# Nanobody mutations against a DUF2141 domain-containing protein

Target, a DUF2141 domain-containing protein from Alphaproteobacteria: MTRSIFYSVLAALAFSAPALADGIALTVEGVRNANGKLLIIVFDDANAFDTLDMTKAVDYAEVPAKQGAVQHEFKALNKGPYAVLALHDENGDQNLNMEGEQLLEGIGASGVPTPEFDTDFAAASVMPGDVSISLYYDK

Starting nanobody (VHH), numbered sequentially rather than by an antibody scheme: QVQLQESGGGLVQAGGSLRLSCAVSGITFRYRVFYWYRQAPGKQRELVAIITRSGKADYADSAKGRFTISRDNTKNTVYLQMDNLKPEDTAVYYCNARFVFSEYWGQGTQVTVSS

Structure prediction before any mutation:
């Protein structure tokens, strides 16, 4: 006679208290050079991120580029989840340039490793706190 | 130079089918969100379908169940399969590509559905 009740020991979601209530501390890594700017766009809505509807972005920043890593804070973003998009706009046209099948500028998103940037809000979602994005350049 | 070239329009009887294509060159294809819009004479342009970068589709109520948007990242082409066409589907159909602040439009292809 064996009715095994298995202990499901987990369901202990360790909800970190948001003692980190200073929003998102973003680090953009892998910045190839200091040309131009980083464009950083934040969404808190799945449809807005999935369709890149800029009218629904909840925050936006243009930050001078520098080789290596660039940091930026979004102090008001204390709720989440968020999806963060980063673009290295080397020539200031606010777009990804193409030469043949190559990207000329870097791109990245929160929550996912590059080059899987063509993902959705759920995969890109992060909570407030320290957030890192690695840029991907096609050359 | 950016090109969005629609094709596949034409005259079709009600109840019939058409497949529109939008061939894209001069911009990065895989990162863009693509839209089909349509505009009938004397009417405002209206959304028909959206396909996201990951391939997720959404449709206007008038298109649901009859139209299917798709994308082929190896051919840099977006499609609109239109089935069970009705006279009210008569319009010029436009392909639209969007990424962040950039937006590009095709020149359109005429679809005419006769009774």
């Amino acid at each position: 006679m064996t009715r095994s009740i298995f202990y499901s020991v987990l369901a202990a979601l360790a909800f970190s208290a948001p003692a980190l209530a200073d929003g998102i501390a973003l680090t953009v890594e892998g910045v190839r050079n200091a040309n131009g700017k980083l464009l950083i766009i934040v969404f808190d809505d799945a449809n807005a991120f999935d369709t890149l509807d800029m009218t629904k972005a909840v925050d936006y920043a243009e930050v001078p580029a520098k080789q290596g890593a660039v940091q930026h804070e979004f102090k008001a973003l204390n709720k989440g989840p968020y999806a963060v998009l980063a673009l290295h706009d080397e020539n200031g046209d606010q777009n990804l340039n193409m030469e043949g099948e190559q990207l000329l500028e870097g791109i990245g998103a929160s929550g996912v490793p590059t080059p899987e940037f063509d993902t959705d809000f759920a995969a890109a979602s992060v909570m407030p706190g320290d957030v890192s994005i690695s840029l991907y350049y096609d050359k | 130079q950016v090109q969005l070239q629609e094709s596949g329009g034409g005259l079709v009887q009600a109840g019939g089918s058409l497949r529109l294509s939008c061939a894209v060159s001069g911009i990065t294809f895989r990162y863009r969100v693509f839209y089909w819009y349509r505009q009938a004479p004397g009417k405002q342009r209206e959304l028909v379908a959206i396909i996201t970068r990951s391939g997720k589709a959404d449709y206007a109520d008038s298109a649901k169940g009859r139209f299917t948007i798709s994308r082929d990242n190896t051919k840099n082409t977006v499609y609109l399969q239109m089935d069970n066409l009705k006279p009210e589907d008569t319009a010029v159909y436009y392909c639209n590509a969007r990424f962040v602040f950039s937006e590009y439009w095709g020149q359109g292809t005429q679809v005419t559905v006769s009774s």

All structures and outcomes here come from computed predictions, not from measurements.

## CDR3 and its neighbouring loops

It would seem that p.Val100Pro, in the binder's CDR3, leaves predicted affinity for the target higher. Valine touches only target Met54, whereas proline also reaches Leu52. Binder Phe101 gains contact with target Ile41, although binder Lys56 loses its salt bridge to target Asp50. Proline restricts the backbone and may hold the loop in a shape that suits this hydrophobic surface. This candidate becomes the parent sequence, the best so far and the basis for further mutations.

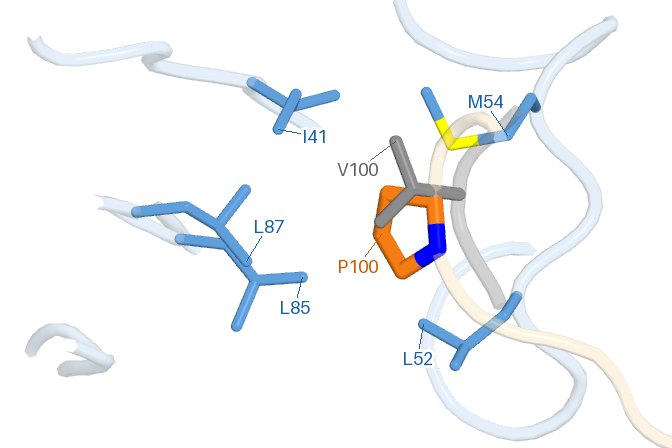
Close-up of p.Val100Pro with target Ile41, Leu52 and Met54, showing the old side chain in gray, the new in orange and target residues in blue. The close-ups each come from a single predicted structure, whose polar contacts are dashed; the text goes by what most predictions agree on, which may be fewer bonds.

Combining p.Arg30Lys and p.Val33Leu in CDR1 with p.Ser54Gly in CDR2 likely makes a much looser binder than the parent sequence, by prediction. No reliable pose emerges. Binder Val33 sits against target Thr51 and Leu52, while the other two positions only graze the target. Leucine may crowd that contact, but the three effects cannot be separated.

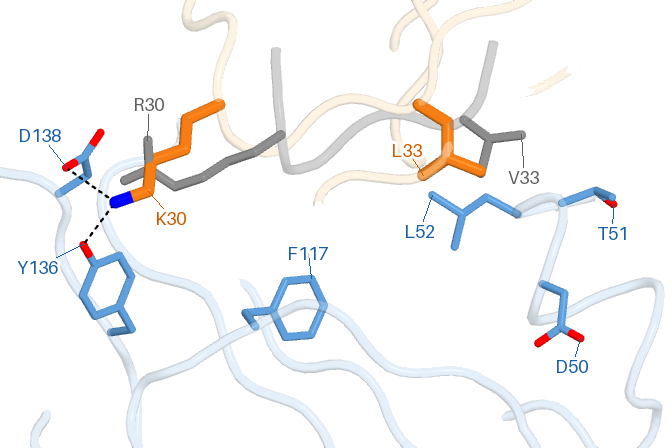
Close-up of p.Val33Leu and p.Arg30Lys with target Thr51, Leu52, Phe117 and Asp138.

Across all three CDRs, p.Tyr31Arg, p.Ser54Lys and p.Ser102Gln in the binder are predicted to strengthen binding. Tyrosine lies against target Ile107 and Phe117; arginine keeps Phe117, hydrogen-bonds to the Glu116 backbone and forms a salt bridge with Asp138. Lysine turns a glancing contact into a hydrogen bond to the target's Asp118 backbone and packing against Thr119 and Asp120. Glutamine merely brushes target Leu96. Positive charge plausibly suits this acidic region, though no mutation can take sole credit. All three enter the parent sequence.

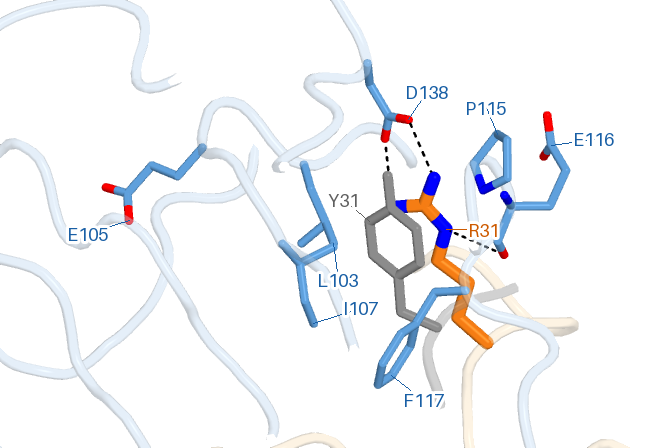
Close-up of p.Tyr31Arg with target Ile107, Glu116, Phe117 and Asp138.

The CDR3 variant carrying p.Arg98Tyr and p.Phe101Ile probably binds worse, as modelled. Tyrosine adds packing and a backbone hydrogen bond at target Leu52, which arginine hardly reaches. Isoleucine keeps target Leu39 but trades Ile41, Met54 and Tyr60 for Leu87, Asp89, Gln94 and Leu96. Binder Tyr35 also loses its hydrogen bond to target Thr51. The smaller, branched side chain may fill the ring's hydrophobic site less well, though it is not tested alone.

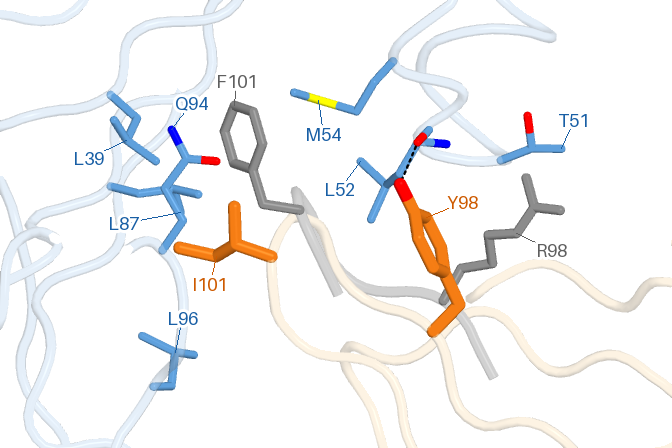
Close-up of p.Phe101Ile and p.Arg98Tyr with target Leu39, Leu52, Met54 and Leu87.

It would seem that p.Arg30Tyr, p.Arg31Ala and p.Pro100Thr together leave predicted affinity far lower. The complex cannot be modelled with confidence. In the parent sequence, the two CDR1 arginines pair with target Glu116 and Asp138, and the CDR3 proline rests on target Leu52, Leu87 and Phe117. Removing both charges and the ring may undermine two anchors at once.

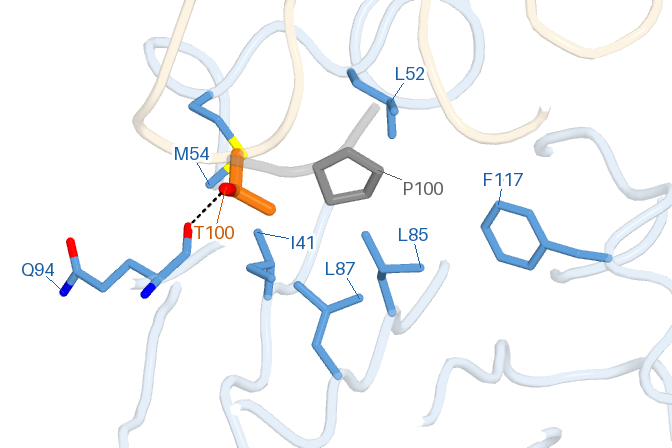
Close-up of p.Pro100Thr with target Leu52, Leu87 and Phe117.

## CDR1, CDR2 and the target's acidic residues

The CDR1 mutation p.Thr28Asn likely makes the binder neither tighter nor looser than the parent sequence in the model. Threonine has no stable partner, and asparagine only skims target Asp138, which fits a position at the rim of this pose. The mutation is not kept.

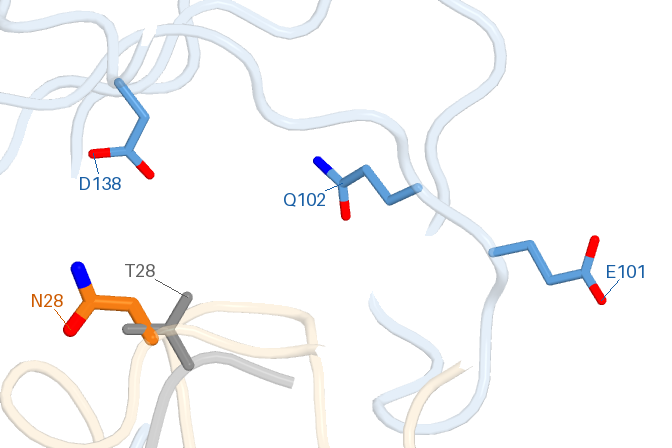
Close-up of p.Thr28Asn with target Glu101, Gln102 and Asp138.

With one change per CDR, p.Arg31Tyr, p.Arg53Lys and p.Pro100Val in the binder are expected to weaken binding greatly. Tyrosine touches target Leu103 and Phe117 but gives up arginine's bonds to Glu116 and Asp138. Valine retreats to target Met54 alone. Lysine loses target Leu52 while retaining Phe117 and a hydrogen bond to the Thr119 backbone. Two of these mutations undo parts of earlier gains, which may account for the decline.

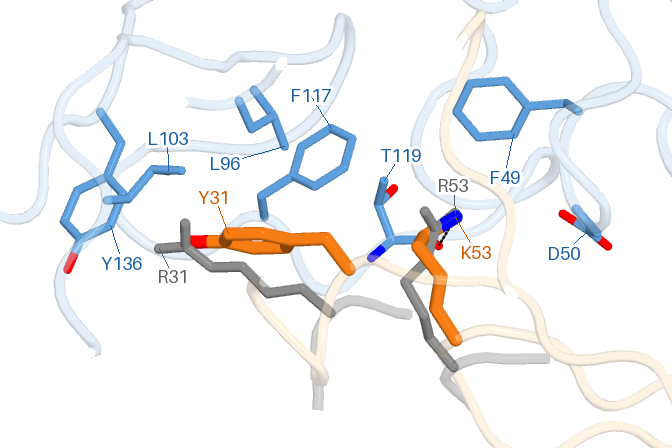
Close-up of p.Arg31Tyr and p.Arg53Lys with target Leu103, Phe117 and Thr119.

The variant with p.Phe34Met and p.Arg53Lys probably binds about equally, by computation. Binder position 34, in CDR1, has no lasting target contact with either side chain. Lysine exchanges packing on target Leu52 and Phe117 for a salt bridge to Asp118. The pose shifts, bringing binder Thr28 onto target Glu101 but separating binder Arg31 from target Asp138. Gains and losses appear to cancel, and the parent sequence stays.

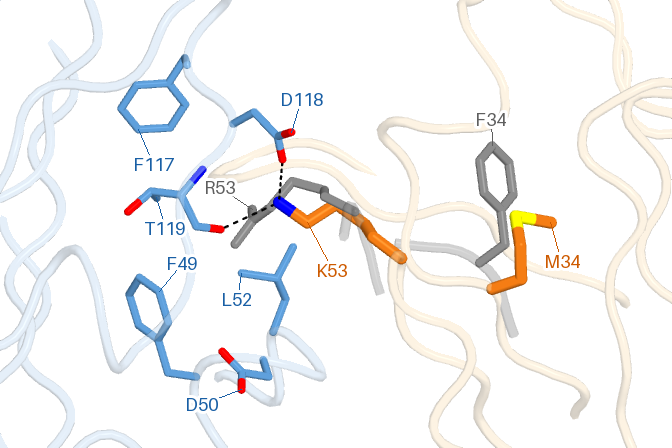
Close-up of p.Arg53Lys and p.Phe34Met with target Leu52, Phe117, Asp118 and Thr119.

It would seem that p.Tyr35Val, p.Ile50His and p.Thr52Tyr leave computed affinity much lower. No trustworthy pose is found. The original residues, from CDR1 and CDR2, all meet one target helix: Tyr35 hydrogen-bonds to its Thr51 backbone, Ile50 touches Thr51, and Thr52 touches Asp50. Valine cannot supply that side-chain hydrogen bond, and the two new rings may be too bulky.

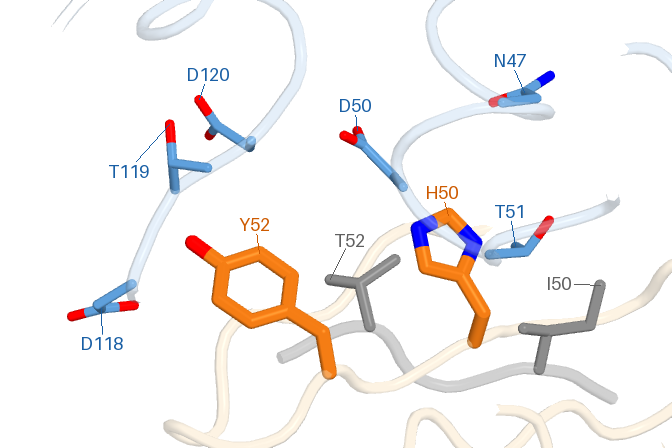
Close-up of p.Thr52Tyr and p.Ile50His with target Asn47, Asp50 and Thr51.

Pairing p.Thr28Asn with p.Arg53Lys likely makes a tighter binder than the parent sequence, according to the prediction. Lysine again bridges to target Asp118 and keeps the Thr119 hydrogen bond, and the pose shifts. Asparagine now lies against target Glu101 and bonds to it through the binder backbone. Binder Arg31 and Arg32 gain salt bridges to that glutamate, and binder Lys54 gains one to target Asp120, while bridges to target Glu116 and Asp138 are lost.

Neither mutation brought a gain in its earlier setting, so the benefit may depend on the combination, with asparagine useful only in the shifted pose. Both join the parent sequence.

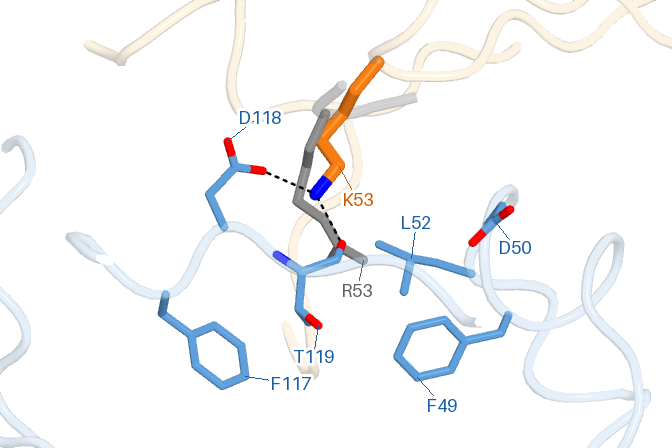
Close-up of p.Arg53Lys with target Phe117, Asp118 and Thr119.

## The hydrophobic patch and the loops around it

In CDR2 and CDR3 of the binder, p.Thr52Lys, p.Arg98Asn and p.Phe99Trp are predicted to weaken binding sharply. The candidate has no dependable pose. In the parent sequence, Thr52 contacts target Asp50, Arg98 hydrogen-bonds to the target's Leu52 backbone, and Phe99 nestles among target Leu96, Met98, Ile107 and Phe117. Tryptophan might overfill its site or asparagine fall short, but the cause is unresolved.

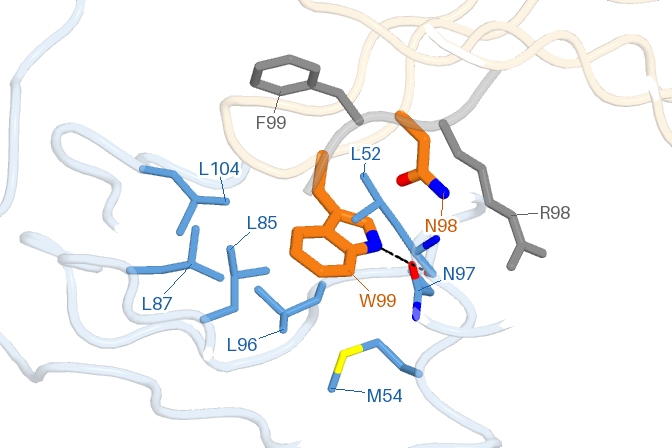
Close-up of p.Phe99Trp and p.Arg98Asn with target Leu52, Leu87 and Leu96.

The variant with p.Arg32Ala, p.Pro100Val and p.Phe101Met probably binds far worse, as modelled. Alanine removes a CDR1 salt bridge to target Glu101, and binder Asn28 and Arg31 let go of it too. Valine moves from target Leu52 and Phe117 to Leu96 and Ile107. Methionine still reaches target Leu39, Ile41 and Leu87, but lacks phenylalanine's backbone hydrogen bond with Leu96. Both the charged and hydrophobic anchors seem disturbed.

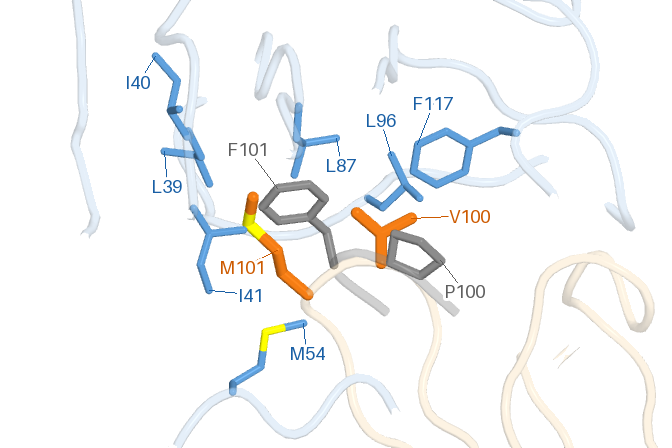
Close-up of p.Phe101Met and p.Pro100Val with target Leu39, Ile41, Leu87, Leu96 and Phe117.

It would seem that p.Gly26Asp, p.Arg31Ile and p.Phe101Leu leave expected affinity far lower. In CDR1, aspartate loses glycine's faint contact with target Gly100, and isoleucine keeps none of arginine's bonds to target Glu101 and Glu116. Leucine holds target Leu39 and Ile41 and reaches Tyr60, but abandons Leu85, Ala86, Leu87 and Leu96 in a shifted pose. A less positive CDR1 and a smaller CDR3 anchor could both contribute.

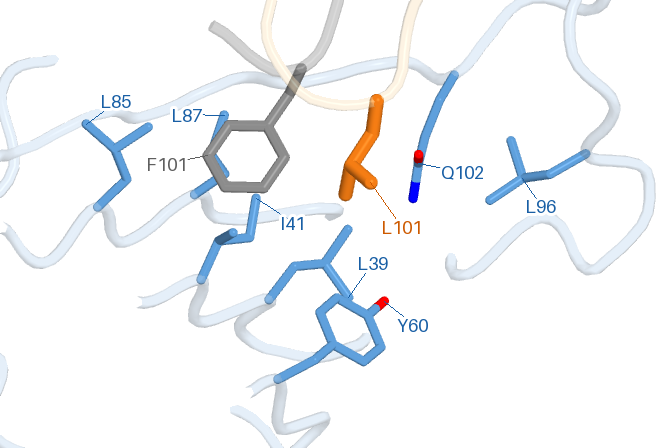
Close-up of p.Phe101Leu with target Leu39, Ile41, Tyr60, Leu87 and Leu96.

On its own, p.Pro100Val likely makes a much looser binder than the parent sequence in the model. Valine keeps target Phe117 and swaps Leu52 for Met54 and Leu87. Farther away, binder Arg31, Lys53 and Lys54 lose their salt bridges to target Glu101, Asp118 and Asp120, although other bridges form. This isolated reversal suggests that proline helps position the whole binder, beyond supplying local packing.

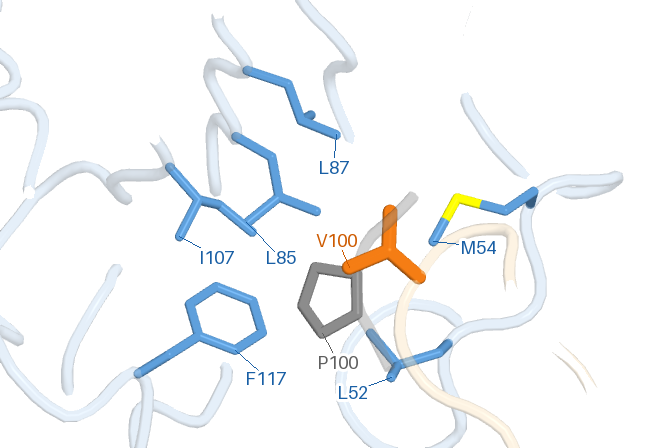
Close-up of p.Pro100Val with target Leu52, Met54, Leu87 and Phe117.

## The target's helix and adjoining loops

Within CDR2, p.Thr52Ile, p.Lys54Glu and p.Asp58Ser in the binder are predicted to weaken binding. Isoleucine extends threonine's contact with target Asp50 to Thr51, while serine drops a hydrogen bond to target Asn47. Glutamate replaces the salt bridge to target Asp120 with a close approach of like charges. Repulsion is a plausible cause, though the lost hydrogen bond may matter too.

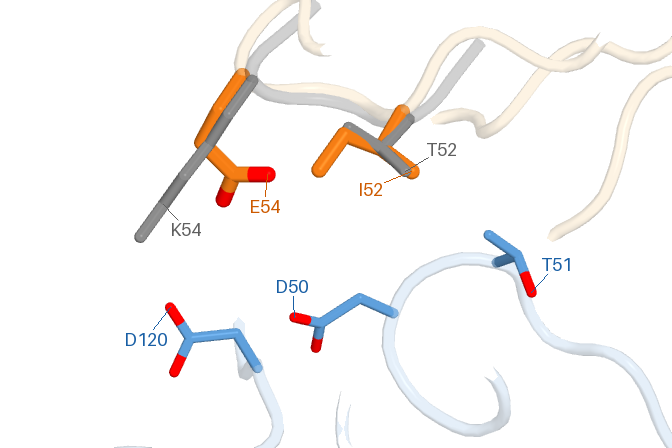
Close-up of p.Thr52Ile and p.Lys54Glu with target Asp50, Thr51 and Asp120.

The p.Phe99Pro variant probably binds far worse, by prediction. Phenylalanine's CDR3 contacts with target Leu96, Met98, Ile107 and Phe117 disappear, and proline only brushes Leu52 and Met54. The pose shifts, breaking the bonds from binder Asn28 and Arg31 to target Glu101. Proline seems too short for this site, and two consecutive prolines may distort the loop.

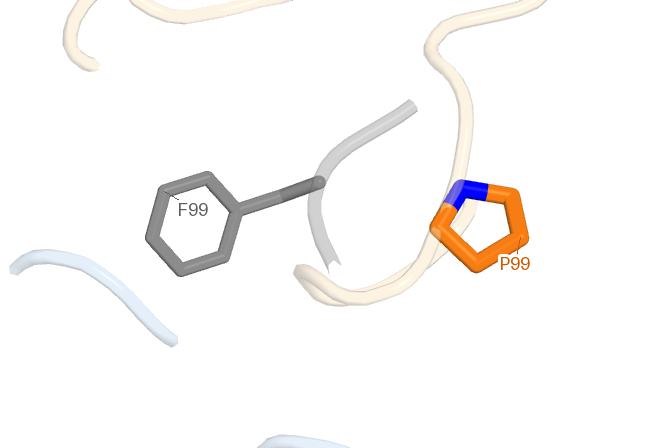
Close-up of p.Phe99Pro, with the old binder overlaid on the new pose and no target residue near enough to draw.

It would seem that p.Phe99Leu leaves predicted affinity about where it was. Leucine retains target Met98 and Phe117 but not Leu96 or Ile107, and binder Phe101 picks up the Ile107 contact. Set beside proline, this suggests the position needs hydrophobic reach more than aromaticity. The parent sequence keeps phenylalanine.

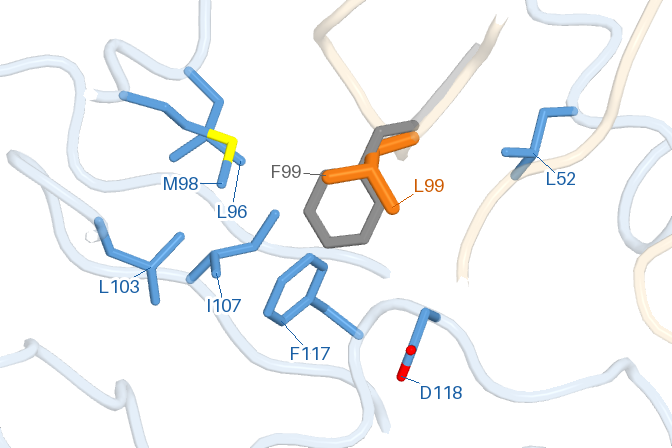
Close-up of p.Phe99Leu with target Leu96, Met98, Ile107 and Phe117.

The CDR1 mutation p.Val33Tyr likely makes a far looser binder than the parent sequence, as computed. No credible pose remains. Valine fits against target Thr51 and Leu52, where a large ring may have no room. The earlier candidate with leucine here also lacked a pose, though it carried other mutations.

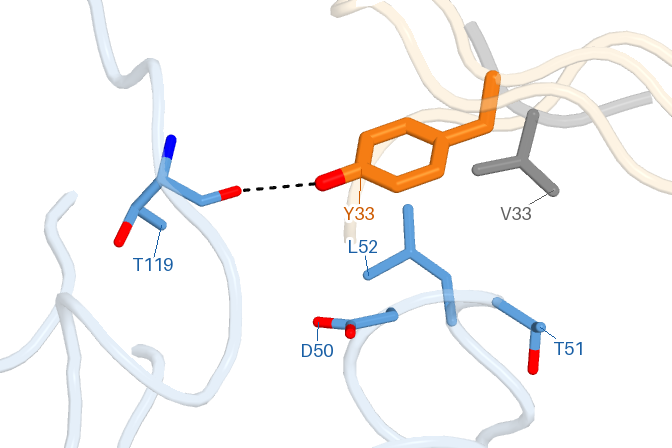
Close-up of p.Val33Tyr with target Asp50, Thr51, Leu52 and Thr119.

## What this target wants from a binder

The best design overall: QVQLQESGGGLVQAGGSLRLSCAVSGINFRRRVFYWYRQAPGKQRELVAIITKKGKADYADSAKGRFTISRDNTKNTVYLQMDNLKPEDTAVYYCNARFPFQEYWGQGTQVTVSS

It carries p.Thr28Asn, p.Tyr31Arg, p.Arg53Lys, p.Ser54Lys, p.Val100Pro and p.Ser102Gln. Its interface is modelled with confidence, and it is predicted to bind far better than the starting nanobody.

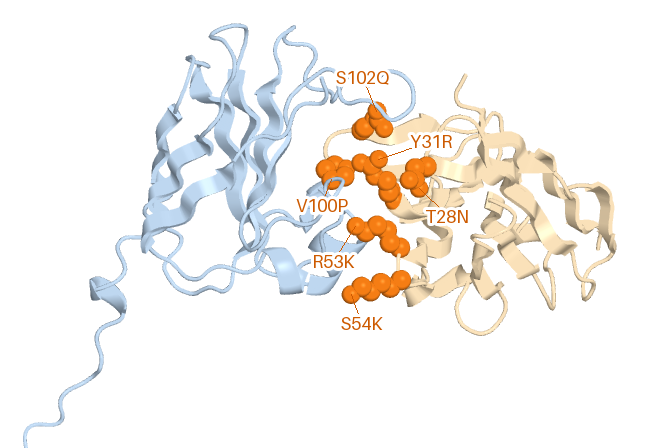
The final complex, with the target pale blue, the binder pale orange and side chains that differ from the start as orange spheres.

The predictions favor a hydrophobic, conformationally restrained CDR3. Binder Pro100, against target Leu52 and Phe117, has the clearest support. Position 99 takes phenylalanine or leucine beside target Met98 and Phe117. Binder Phe101 covers target Leu39, Ile41, Leu85, Ala86, Leu87 and Leu96; every replacement fares worse, though always alongside other mutations.

Around this core, they favor positive charge: binder Arg31 and Arg32 at target Glu101, supported by binder Asn28, and binder Lys53 and Lys54 at target Asp118 and Asp120. Near the target's helix, they favor keeping compact binder Val33, Ile50 and Thr52, with hydrogen bonds from binder Tyr35, Asp58 and Arg98.

The predictions most directly disfavor valine at binder position 100, proline at 99 and tyrosine at 33. Combined mutations also argue against removing CDR1's positive charges or placing an acidic residue at binder position 54, opposite target Asp120.